User: The target is the putative cation transport regulator ChaB.

Target sequence: MPYKNNSELPETVKENLPEHGQDIYREAFNSAWEEYKEPSERKGNASREETAHKVAWSAVKKKYEKDSKGNWVEKE

Starting antibody Fv: VH: QVQLVQSGAEVKKPGASVKVSCKASGYIFILGIIHWVRQAPGQGLEWMGYIHPLEDKIKYNEKFRGKATMTSDTSASTAYMELSSLRSDDTAVYYCARSGLFRYRLDYWGQGTTVTVSS VL: DIVMTQSPSTLSASVGDRVTITCKASQDIDNKLAWYQQKPGKAPKLLISDASNLQSGVPSRFSGSGSGTEFTLTISSLQPDDFATYFCQQYDDDSVTFGQGTKLEIK

Co-folded model of the target and the binder:
């Protein structure tokens, strides 16, 4: 289900990512939700929601990384 | 709507290099893979490789390893392919084309860039 | 490498004809095959994916069938706009291979 704003994101996303990371997550999730809506466009038996969450986290990981304390911080 | 716009035609001498650009629009650049495809005059299609911008991964068809160098600029939504040490048999139309991240069907294509290598 | 072999190389036909183009893979590729149409001076256009899935905006006279190693593209009633070169393409592995193409000419 696409997210209208960051307040609708999963709690783990909101609690772990700064606002800009949440923006990246939401935009990537919503775009992947539409791009991979058909099962034939997805990997294996993955659900539409599962696919969109996986892509969204991959997009976040291009800009953010988990530091030694477990906090998500911006890559240089 | 998805669009791939390539740089213009190039005429080069043997031994030179050329860099072709492919500007993507109408989708989030990292949510698709950019493939490069060659077509020599009167010939079929030949896959050269891809850039996977989400994973920062590049795969070359081994035939073109050392000849082609693929790069991208995510902030500009642009993929590049550079051909080095040009020879007359590098004369071809070079296409960029997009696929999804999981199935490599090429749903959108650039208009093609003609590279002519002549003395 | 997975080798894709198309037949025939050239096909002459008239408007209204039913035509069939075949593509043979050197190994089982499941249904992971696409068909493209290319007109002179133009980029290829995706017609069919997953062997039989017609792309949006492609006329229903185009159809695809097959699985494993043998695949067909059928045009049920040839139109003037359909004279072009057709390519098959596999995507069963982390690479792409095209067939050599079939040129469909007006008789």
């Amino acid at each position: 289900m696409p997210y209208k704003n960051n307040s609708e994101l999963p709690e783990t996303v909101k609690e772990n990512l700064p606002e800009h990371g949440q923006d990246i997550y939401r935009e990537a999730f919503n775009s992947a939700w539409e791009e991979y809506k058909e099962p034939s466009e997805r990997k294996g038996n993955a659900s539409r929601e599962e696919t969109a969450h996986k892509v969204a986290w991959s997009a976040v990981k291009k800009k953010y990384e988990k530091d030694s304390k477990g906090n998500w911080v911006e890559k240089e | 709507q998805v669009q791939l716009v390539q740089s213009g035609a190039e005429v080069k001498k043997p031994g030179a290099s050329v860099k072709v650009s492919c500007k993507a629009s109408g989708y989030i650049f990292i949510l698709g893979i950019i493939h490069w495809v060659r077509q020599a005059p009167g010939q079929g299609l030949e896959w050269m490789g891809y850039i996977h911008p989400l994973e920062d991964k590049i795969k070359y068809n081994e035939k073109f390893r050392g000849k082609a160098t693929m790069t991208s600029d995510t902030s500009a939504s642009t993929a590049y392919m550079e051909l080095s040490s040009l020879r007359s048999d590098d004369t071809a139309v070079y296409y960029c084309a997009r696929s999804g991240l999981f199935r490599y069907r090429l749903d959108y294509w650039g208009q093609g860039t003609t590279v002519t290598v002549s003395s | 490498d997975i080798v894709m072999t198309q037949s025939p190389s050239t096909l002459s036909a008239s408007v209204g004809d039913r035509v069939t183009i075949t593509c043979k893979a050197s190994q089982d590729i499941d249904n992971k095959l696409a068909w493209y149409q290319q007109k002179p001076g133009k980029a290829p256009k995706l017609l069919i994916s997953d062997a039989s899935n017609l792309q949006s905006g492609v006329p229903s006279r185009f159809s695809g069938s097959g699985s494993g190693t043998e695949f067909t593209l059928t045009i049920s009633s040839l139109q003037p706009d359909d004279f072009a070169t057709y390519f098959c393409q596999q995507y069963d592995d982390d690479s792409v291979t095209f067939g050599q193409g079939t040129k469909l000419e007006i008789k």

Expert: All structures and binding outcomes here come from computation, not from experimental measurement.

User: The first step is H:P53L, numbering each chain sequentially, with H: and L: marking the heavy and light chains and target residues unprefixed. What happens?

Expert: H:Pro53 hydrogen-bonds through its backbone to Lys62. The mutant is about level by the score, so the parent, our best design so far, stays. Leucine keeps the bond, which probably needs no particular side chain, while H:Arg103 stops resting against Glu41.

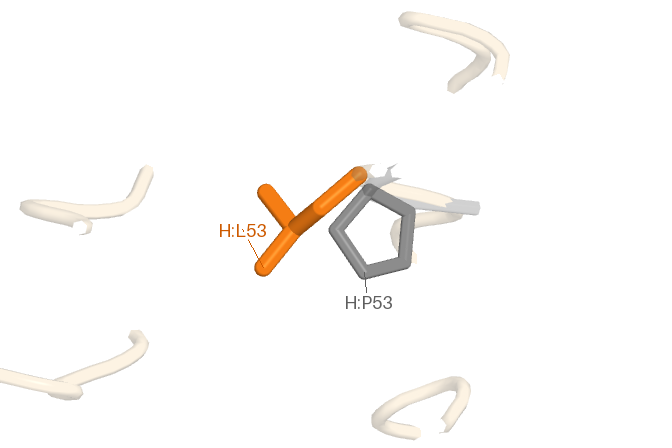
H:P53L, with the old side chain gray and the new one orange; target residues, blue in close-ups, are too distant to appear here. These views use one predicted model apiece and draw its polar contacts as dashes; the text counts only contacts that most of the models share.

User: What about L:Q55R?

Expert: L:Gln55 has no lasting contact with ChaB. The mutation is predicted to strengthen binding and joins the parent. Arginine makes no steady contact either, but H:Leu54 gains Val55 and H:Arg103 hydrogen-bonds to the Arg42 backbone, while H:Ile30 loses Lys62 and H:Leu101 loses Val55. Added positive charge may suit the site's Glu35 and Glu41.

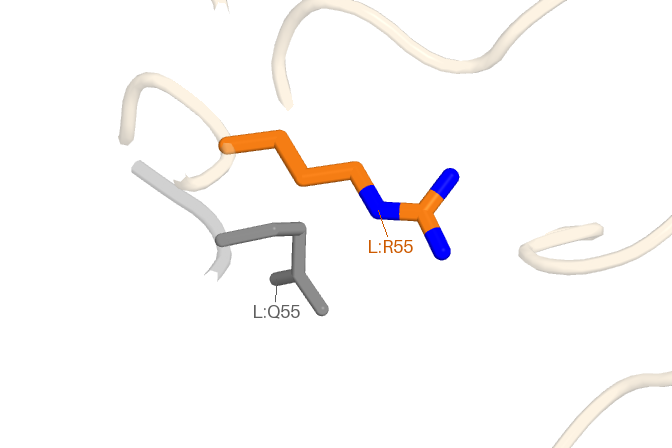
L:Q55R, with no target residue near enough to draw.

User: How does H:P53L fare on this parent?

Expert: The proline's backbone still bonds to Lys62. This time leucine is expected to reduce affinity, and it is dropped. The bond survives, so the contacts leave the decline unexplained.

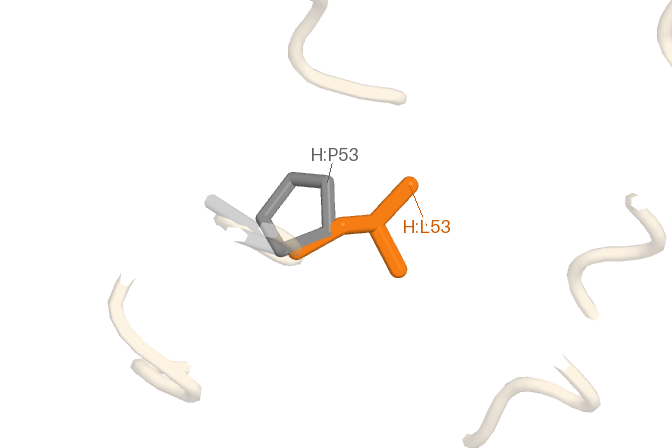
H:P53L, with no target residue in range.

User: Next is L:K32E.

Expert: L:Lys32 has no regular partner on the target. The mutant is more likely to bind, by the model, and becomes the parent. Glutamate finds no partner either. The charge reversal could act at a distance, perhaps easing repulsion from Arg42 and Lys43, but no contact demonstrates that.

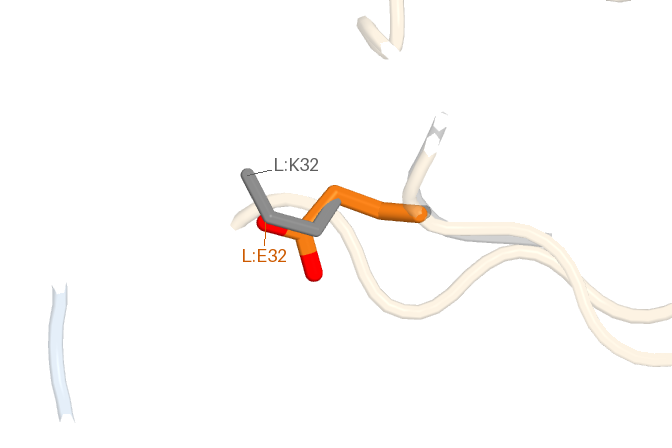
L:K32E, shown without target residues.

User: And L:Y91D?

Expert: L:Tyr91 makes no consistent target contact. Aspartate is superior by the score and is carried forward. It just grazes Lys43, suggesting a modest charge attraction. The heavy chain also resettles: H:Ile28 gains Glu27 and H:Ile30 gains Ala59 and Lys62, while H:Leu31 loses Ser31 and its backbone bond to Tyr36, and H:Leu101 stops leaning on Tyr36. Either effect could contribute.

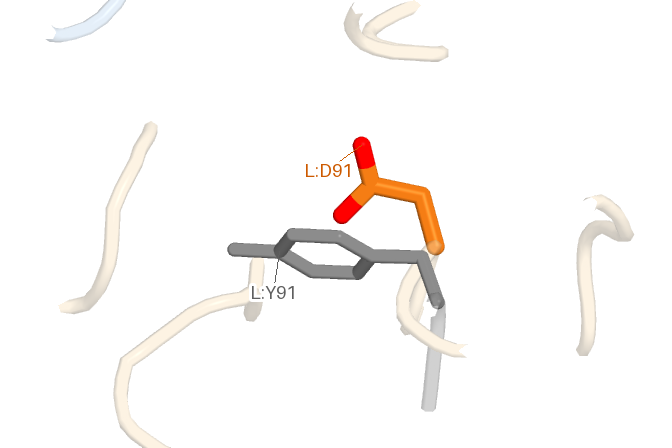
L:Y91D, with no target residue close enough to show.

User: What does H:L31F do?

Expert: H:Leu31, in the first heavy-chain loop, now sits against Ala28 and Val55. Phenylalanine is predicted to weaken binding greatly, so leucine stays. The ring keeps both contacts and adds Ser31, and H:Phe102 reaches Lys54, but H:Ile28 loses Glu27 and H:Ile30 loses Ala59. The bulkier side chain probably displaces its neighbours from the target's helices.

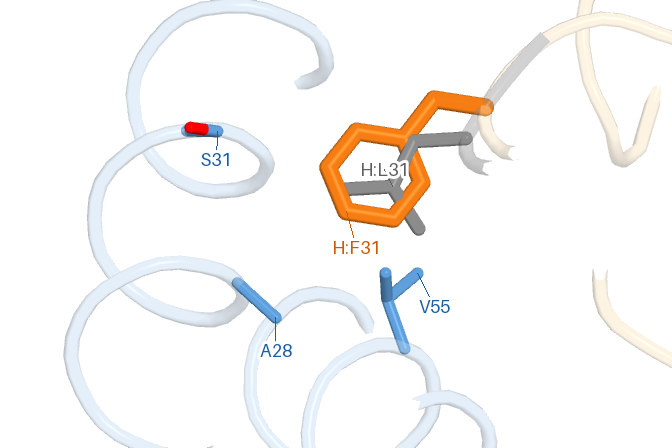
H:L31F beside the target's Ala28, Ser31 and Val55.

User: What of H:P53L with the three light-chain mutations in place?

Expert: H:Pro53 again offers its backbone bond to Lys62. Here the mutation is expected to enhance affinity, and the parent takes it on. The bond persists and H:Ile30 loses Ala59, which does not explain a gain. Having been neutral, unfavourable and now favourable, this substitution appears to depend on the surrounding sequence.

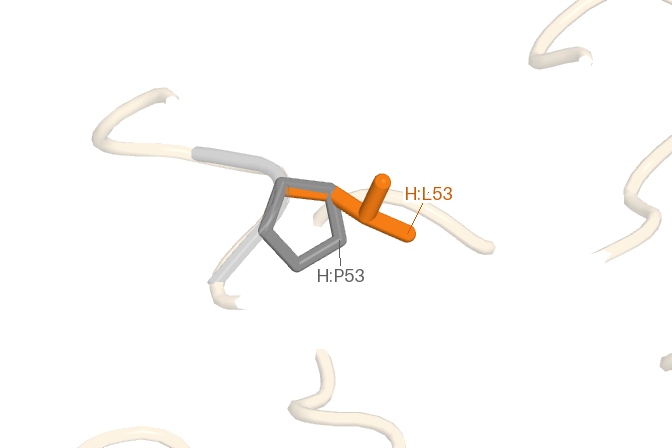
H:P53L, with the target too distant to draw.

User: The next step is H:R98Y.

Expert: H:Arg98, at the base of the third heavy-chain loop, forms a salt bridge with Glu35. The mutant is inferior by the score and is set aside. Tyrosine hydrogen-bonds to the same glutamate, but a neutral hydroxyl probably cannot replace the charge attraction, especially with the negative H:Asp107 also near Glu35.

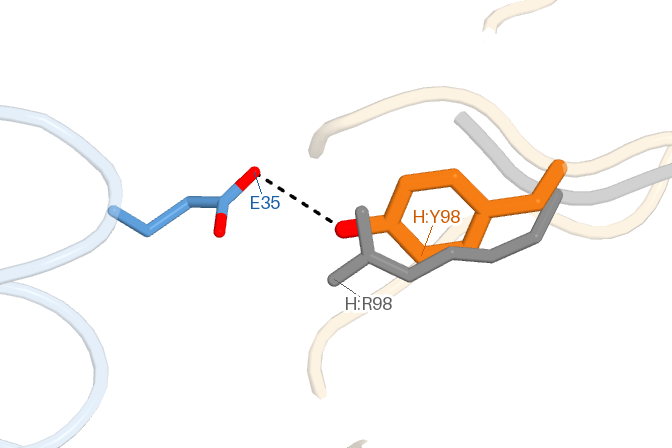
H:R98Y with the target's Glu35.

User: How about H:L101N?

Expert: H:Leu101 lies against Val55 and bonds through its backbone to Tyr36. By the model, the asparagine version is less likely to bind, so the parent stands. It keeps the backbone bond and adds another hydrogen bond to Tyr36, and H:Ile30 regains Ala59, but the Val55 contact disappears. Covering that nonpolar side chain seems worth more than the extra polar bond.

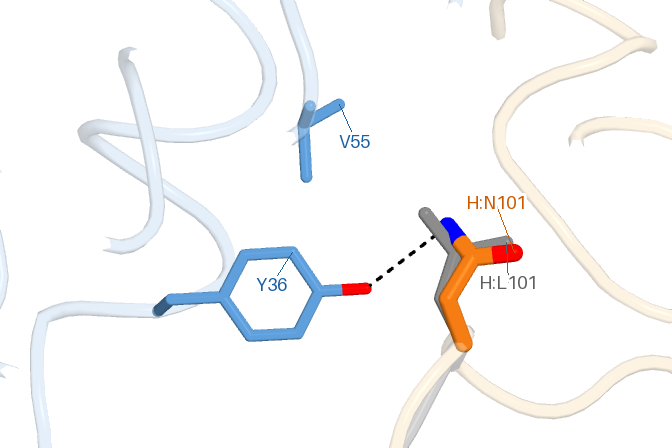
H:L101N near the target's Tyr36 and Val55.

User: What follows from H:L54Q?

Expert: H:Leu54, in the second heavy-chain loop, nestles against Ser58, Ala59 and Lys62 on a helix. Glutamine is expected to reduce affinity sharply and is not kept. It retains Ser58 and hydrogen-bonds to the Val55 backbone, but gives up Ala59 and Lys62, although H:Ile30 picks up Ala59. Alanine's methyl group and lysine's hydrocarbon stem likely suit leucine better than a polar amide.

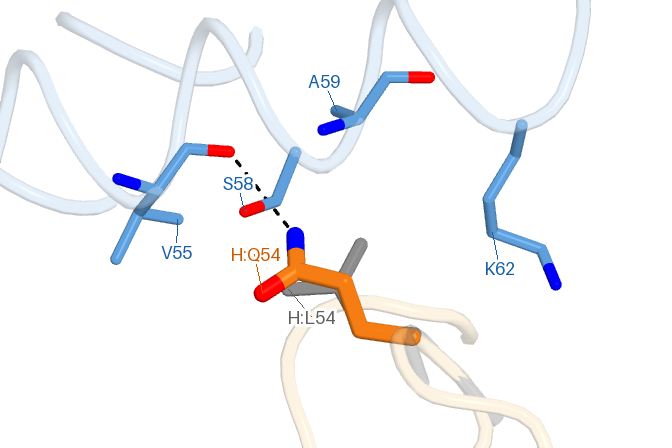
H:L54Q with the target's Val55, Ser58, Ala59 and Lys62.

User: And H:R103N?

Expert: H:Arg103 only skims Ser40, Glu41 and Arg42. The mutation is predicted to weaken binding, so arginine remains. Asparagine brushes Glu41 alone, and H:Phe102 shifts from Arg42 to Lys43. The shorter side chain may lack the reach to span this stretch, though such faint contacts make that uncertain.

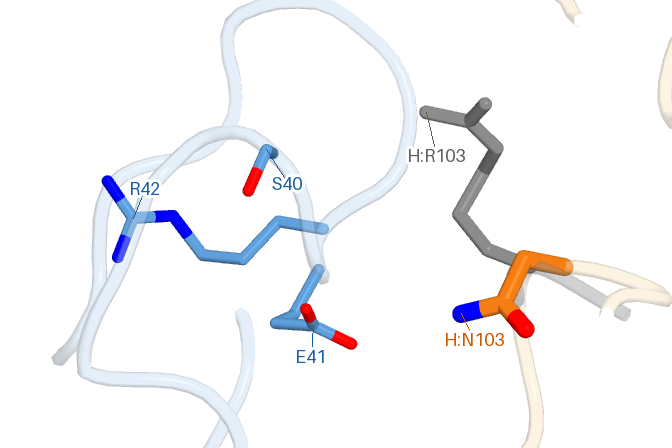
H:R103N alongside the target's Ser40, Glu41 and Arg42.

User: What does L:D92G change?

Expert: L:Asp92, in the third light-chain loop, has a glancing contact with Lys43. Predicted affinity is essentially unchanged, and the parent is retained. Glycine has no steady target contact, which suggests that the aspartate contributes little.

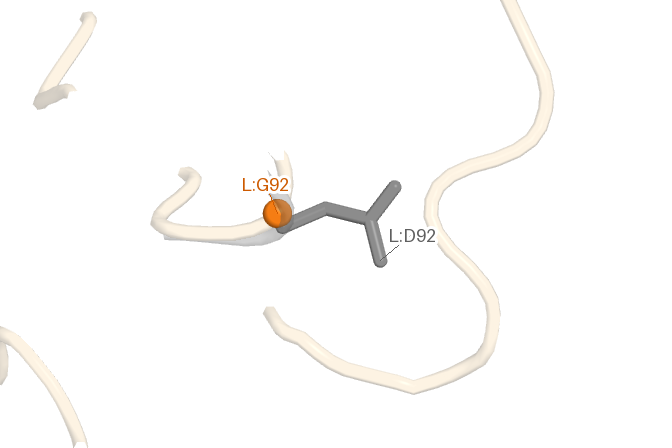
L:D92G, with no target residue within drawing distance.

User: And L:D92E at the same position?

Expert: The starting point is again aspartate's light touch on Lys43. This mutant is about as likely to bind, by the model, and is not adopted. Glutamate makes a backbone hydrogen bond to Lys43, and H:Ile30 regains Ala59. With removal and lengthening of the acid both neutral, the position looks tolerant.

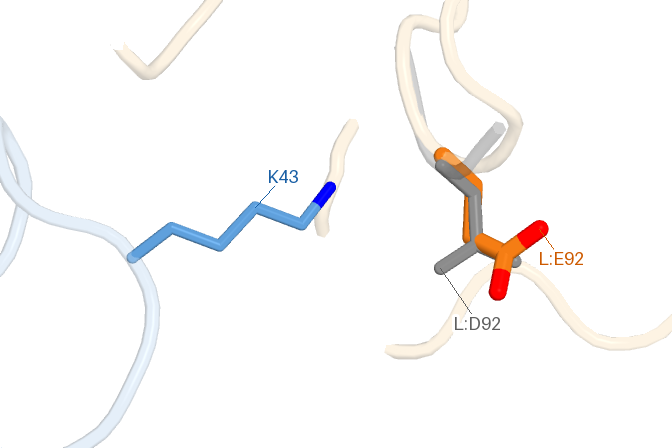
H:L31's light-chain counterpart is not shown in this close-up of L:D92E with the target's Lys43.

User: Next comes H:L31W.

Expert: H:Leu31 rests on Ala28 and Val55. Tryptophan is far inferior by the score and is discarded. It touches Ala28 and Ser31 but loses Val55. H:Phe102 gains Lys54, while H:Ile28 leaves Glu27, H:Asp107 parts from Glu35, and the salt bridge from H:Arg98 to Glu35 breaks. As with phenylalanine, a large ring apparently cannot fit without disturbing the surrounding interface.

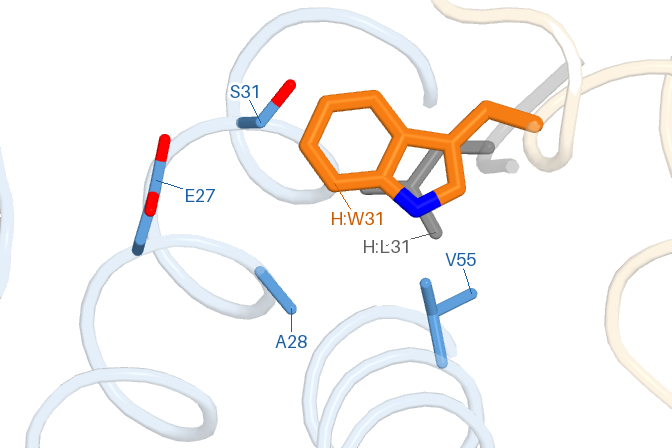
H:L31W among the target's Glu27, Ala28, Ser31 and Val55.

User: How does L:D50S do?

Expert: L:Asp50, in the second light-chain loop, scarcely reaches Ser40. The mutation is expected to leave affinity much as it is, so aspartate stays. Serine has the same marginal contact, and H:Arg103 gains a hydrogen bond to the Arg42 backbone. The charge at this edge position probably matters little.

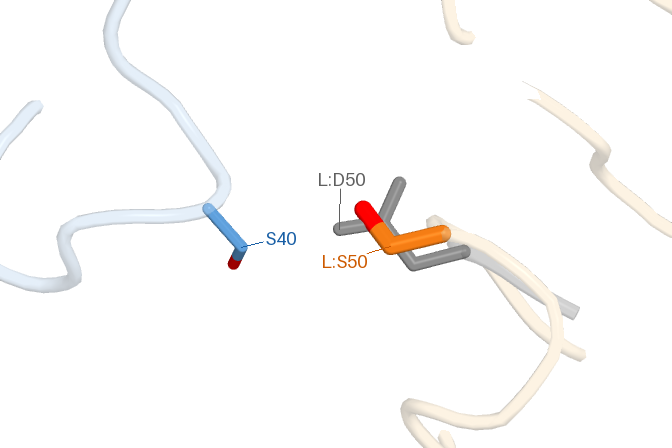
L:D50S with the target's Ser40.

User: What about H:L54W?

Expert: H:Leu54 covers Ser58, Ala59 and Lys62. With tryptophan, the design is much less likely to bind, by the model, and leucine is kept. No reliable bound arrangement emerges, so the new contacts are unknown. The ring may simply be too large; taken with glutamine, this suggests that both size and nonpolar character matter here.

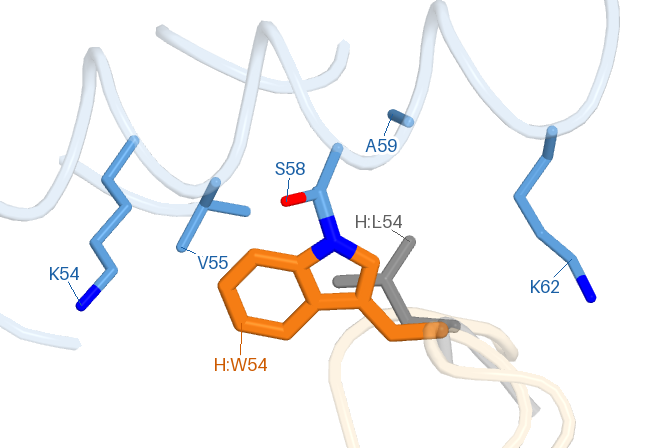
H:L54W with the target's Lys54, Val55, Ser58, Ala59 and Lys62.

User: And H:R103H?

Expert: H:Arg103 lightly touches Ser40, Glu41 and Arg42. Histidine roughly ties by the score, leaving the parent in place. It lies against Glu41 and hydrogen-bonds to the Arg42 backbone, while H:Phe102 adds Lys43. Histidine is mostly neutral, so a full positive charge seems dispensable if the side chain engages this stretch, which asparagine hardly does.

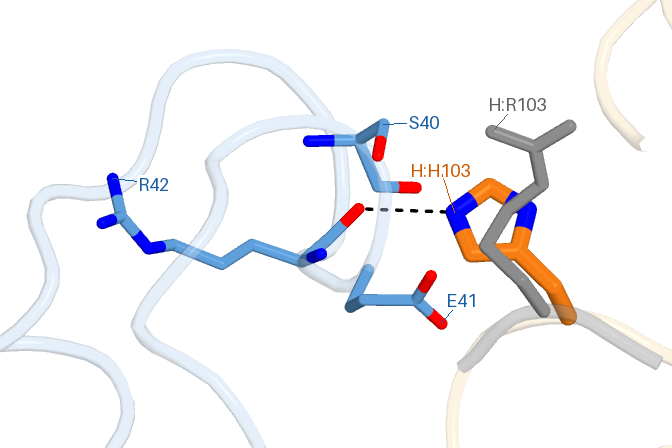
H:R103H next to the target's Ser40, Glu41 and Arg42.

User: Which design is best overall?

Expert: It is the one carrying H:P53L/L:K32E/L:Q55R/L:Y91D. It is far superior to the start by the score, and its interface is predicted with confidence. In this complex L:Arg55 forms a salt bridge with Glu41, a contact absent when that mutation first enters.

Final sequences: VH: QVQLVQSGAEVKKPGASVKVSCKASGYIFILGIIHWVRQAPGQGLEWMGYIHLLEDKIKYNEKFRGKATMTSDTSASTAYMELSSLRSDDTAVYYCARSGLFRYRLDYWGQGTTVTVSS VL: DIVMTQSPSTLSASVGDRVTITCKASQDIDNELAWYQQKPGKAPKLLISDASNLRSGVPSRFSGSGSGTEFTLTISSLQPDDFATYFCQQDDDDSVTFGQGTKLEIK

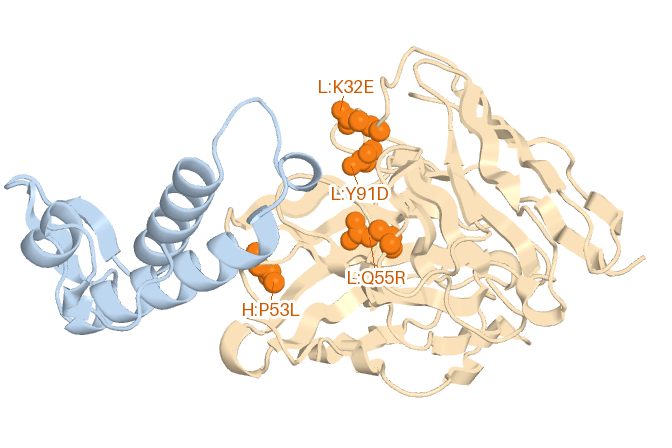
The whole final complex, with ChaB pale blue, the antibody pale orange and the side chains that differ from the start as orange spheres.

User: What does this target want from a binder?

Expert: The predictions favour medium-sized nonpolar side chains against its helices: H:Leu31 on Ala28 and Val55, H:Leu54 on Ser58, Ala59 and Lys62, and H:Leu101 on Val55. H:Phe102 spreads across Tyr36, Arg42, Thr51 and Val55, although no step tests it.

Around that core, they favour complementary charges: H:Arg98 for Glu35, H:Arg105 and L:Arg55 for Glu41, and H:Asp56 for Lys62, with the roles of H:Arg105 and H:Asp56 inferred from contacts alone. The acidic L:Glu32 and L:Asp91 are favoured despite little or no direct contact, and H:Leu53 only once all three light-chain mutations are present. H:Arg103 can give way to histidine, while L:Asp50 and L:Asp92 tolerate the replacements tried.

The predictions argue most strongly against large aromatic rings in place of H:Leu31 or H:Leu54, and against a polar amide in place of H:Leu54. They also disfavour asparagine in place of H:Arg103, and trading the nonpolar contact of H:Leu101 or the salt bridge of H:Arg98 for a hydrogen bond.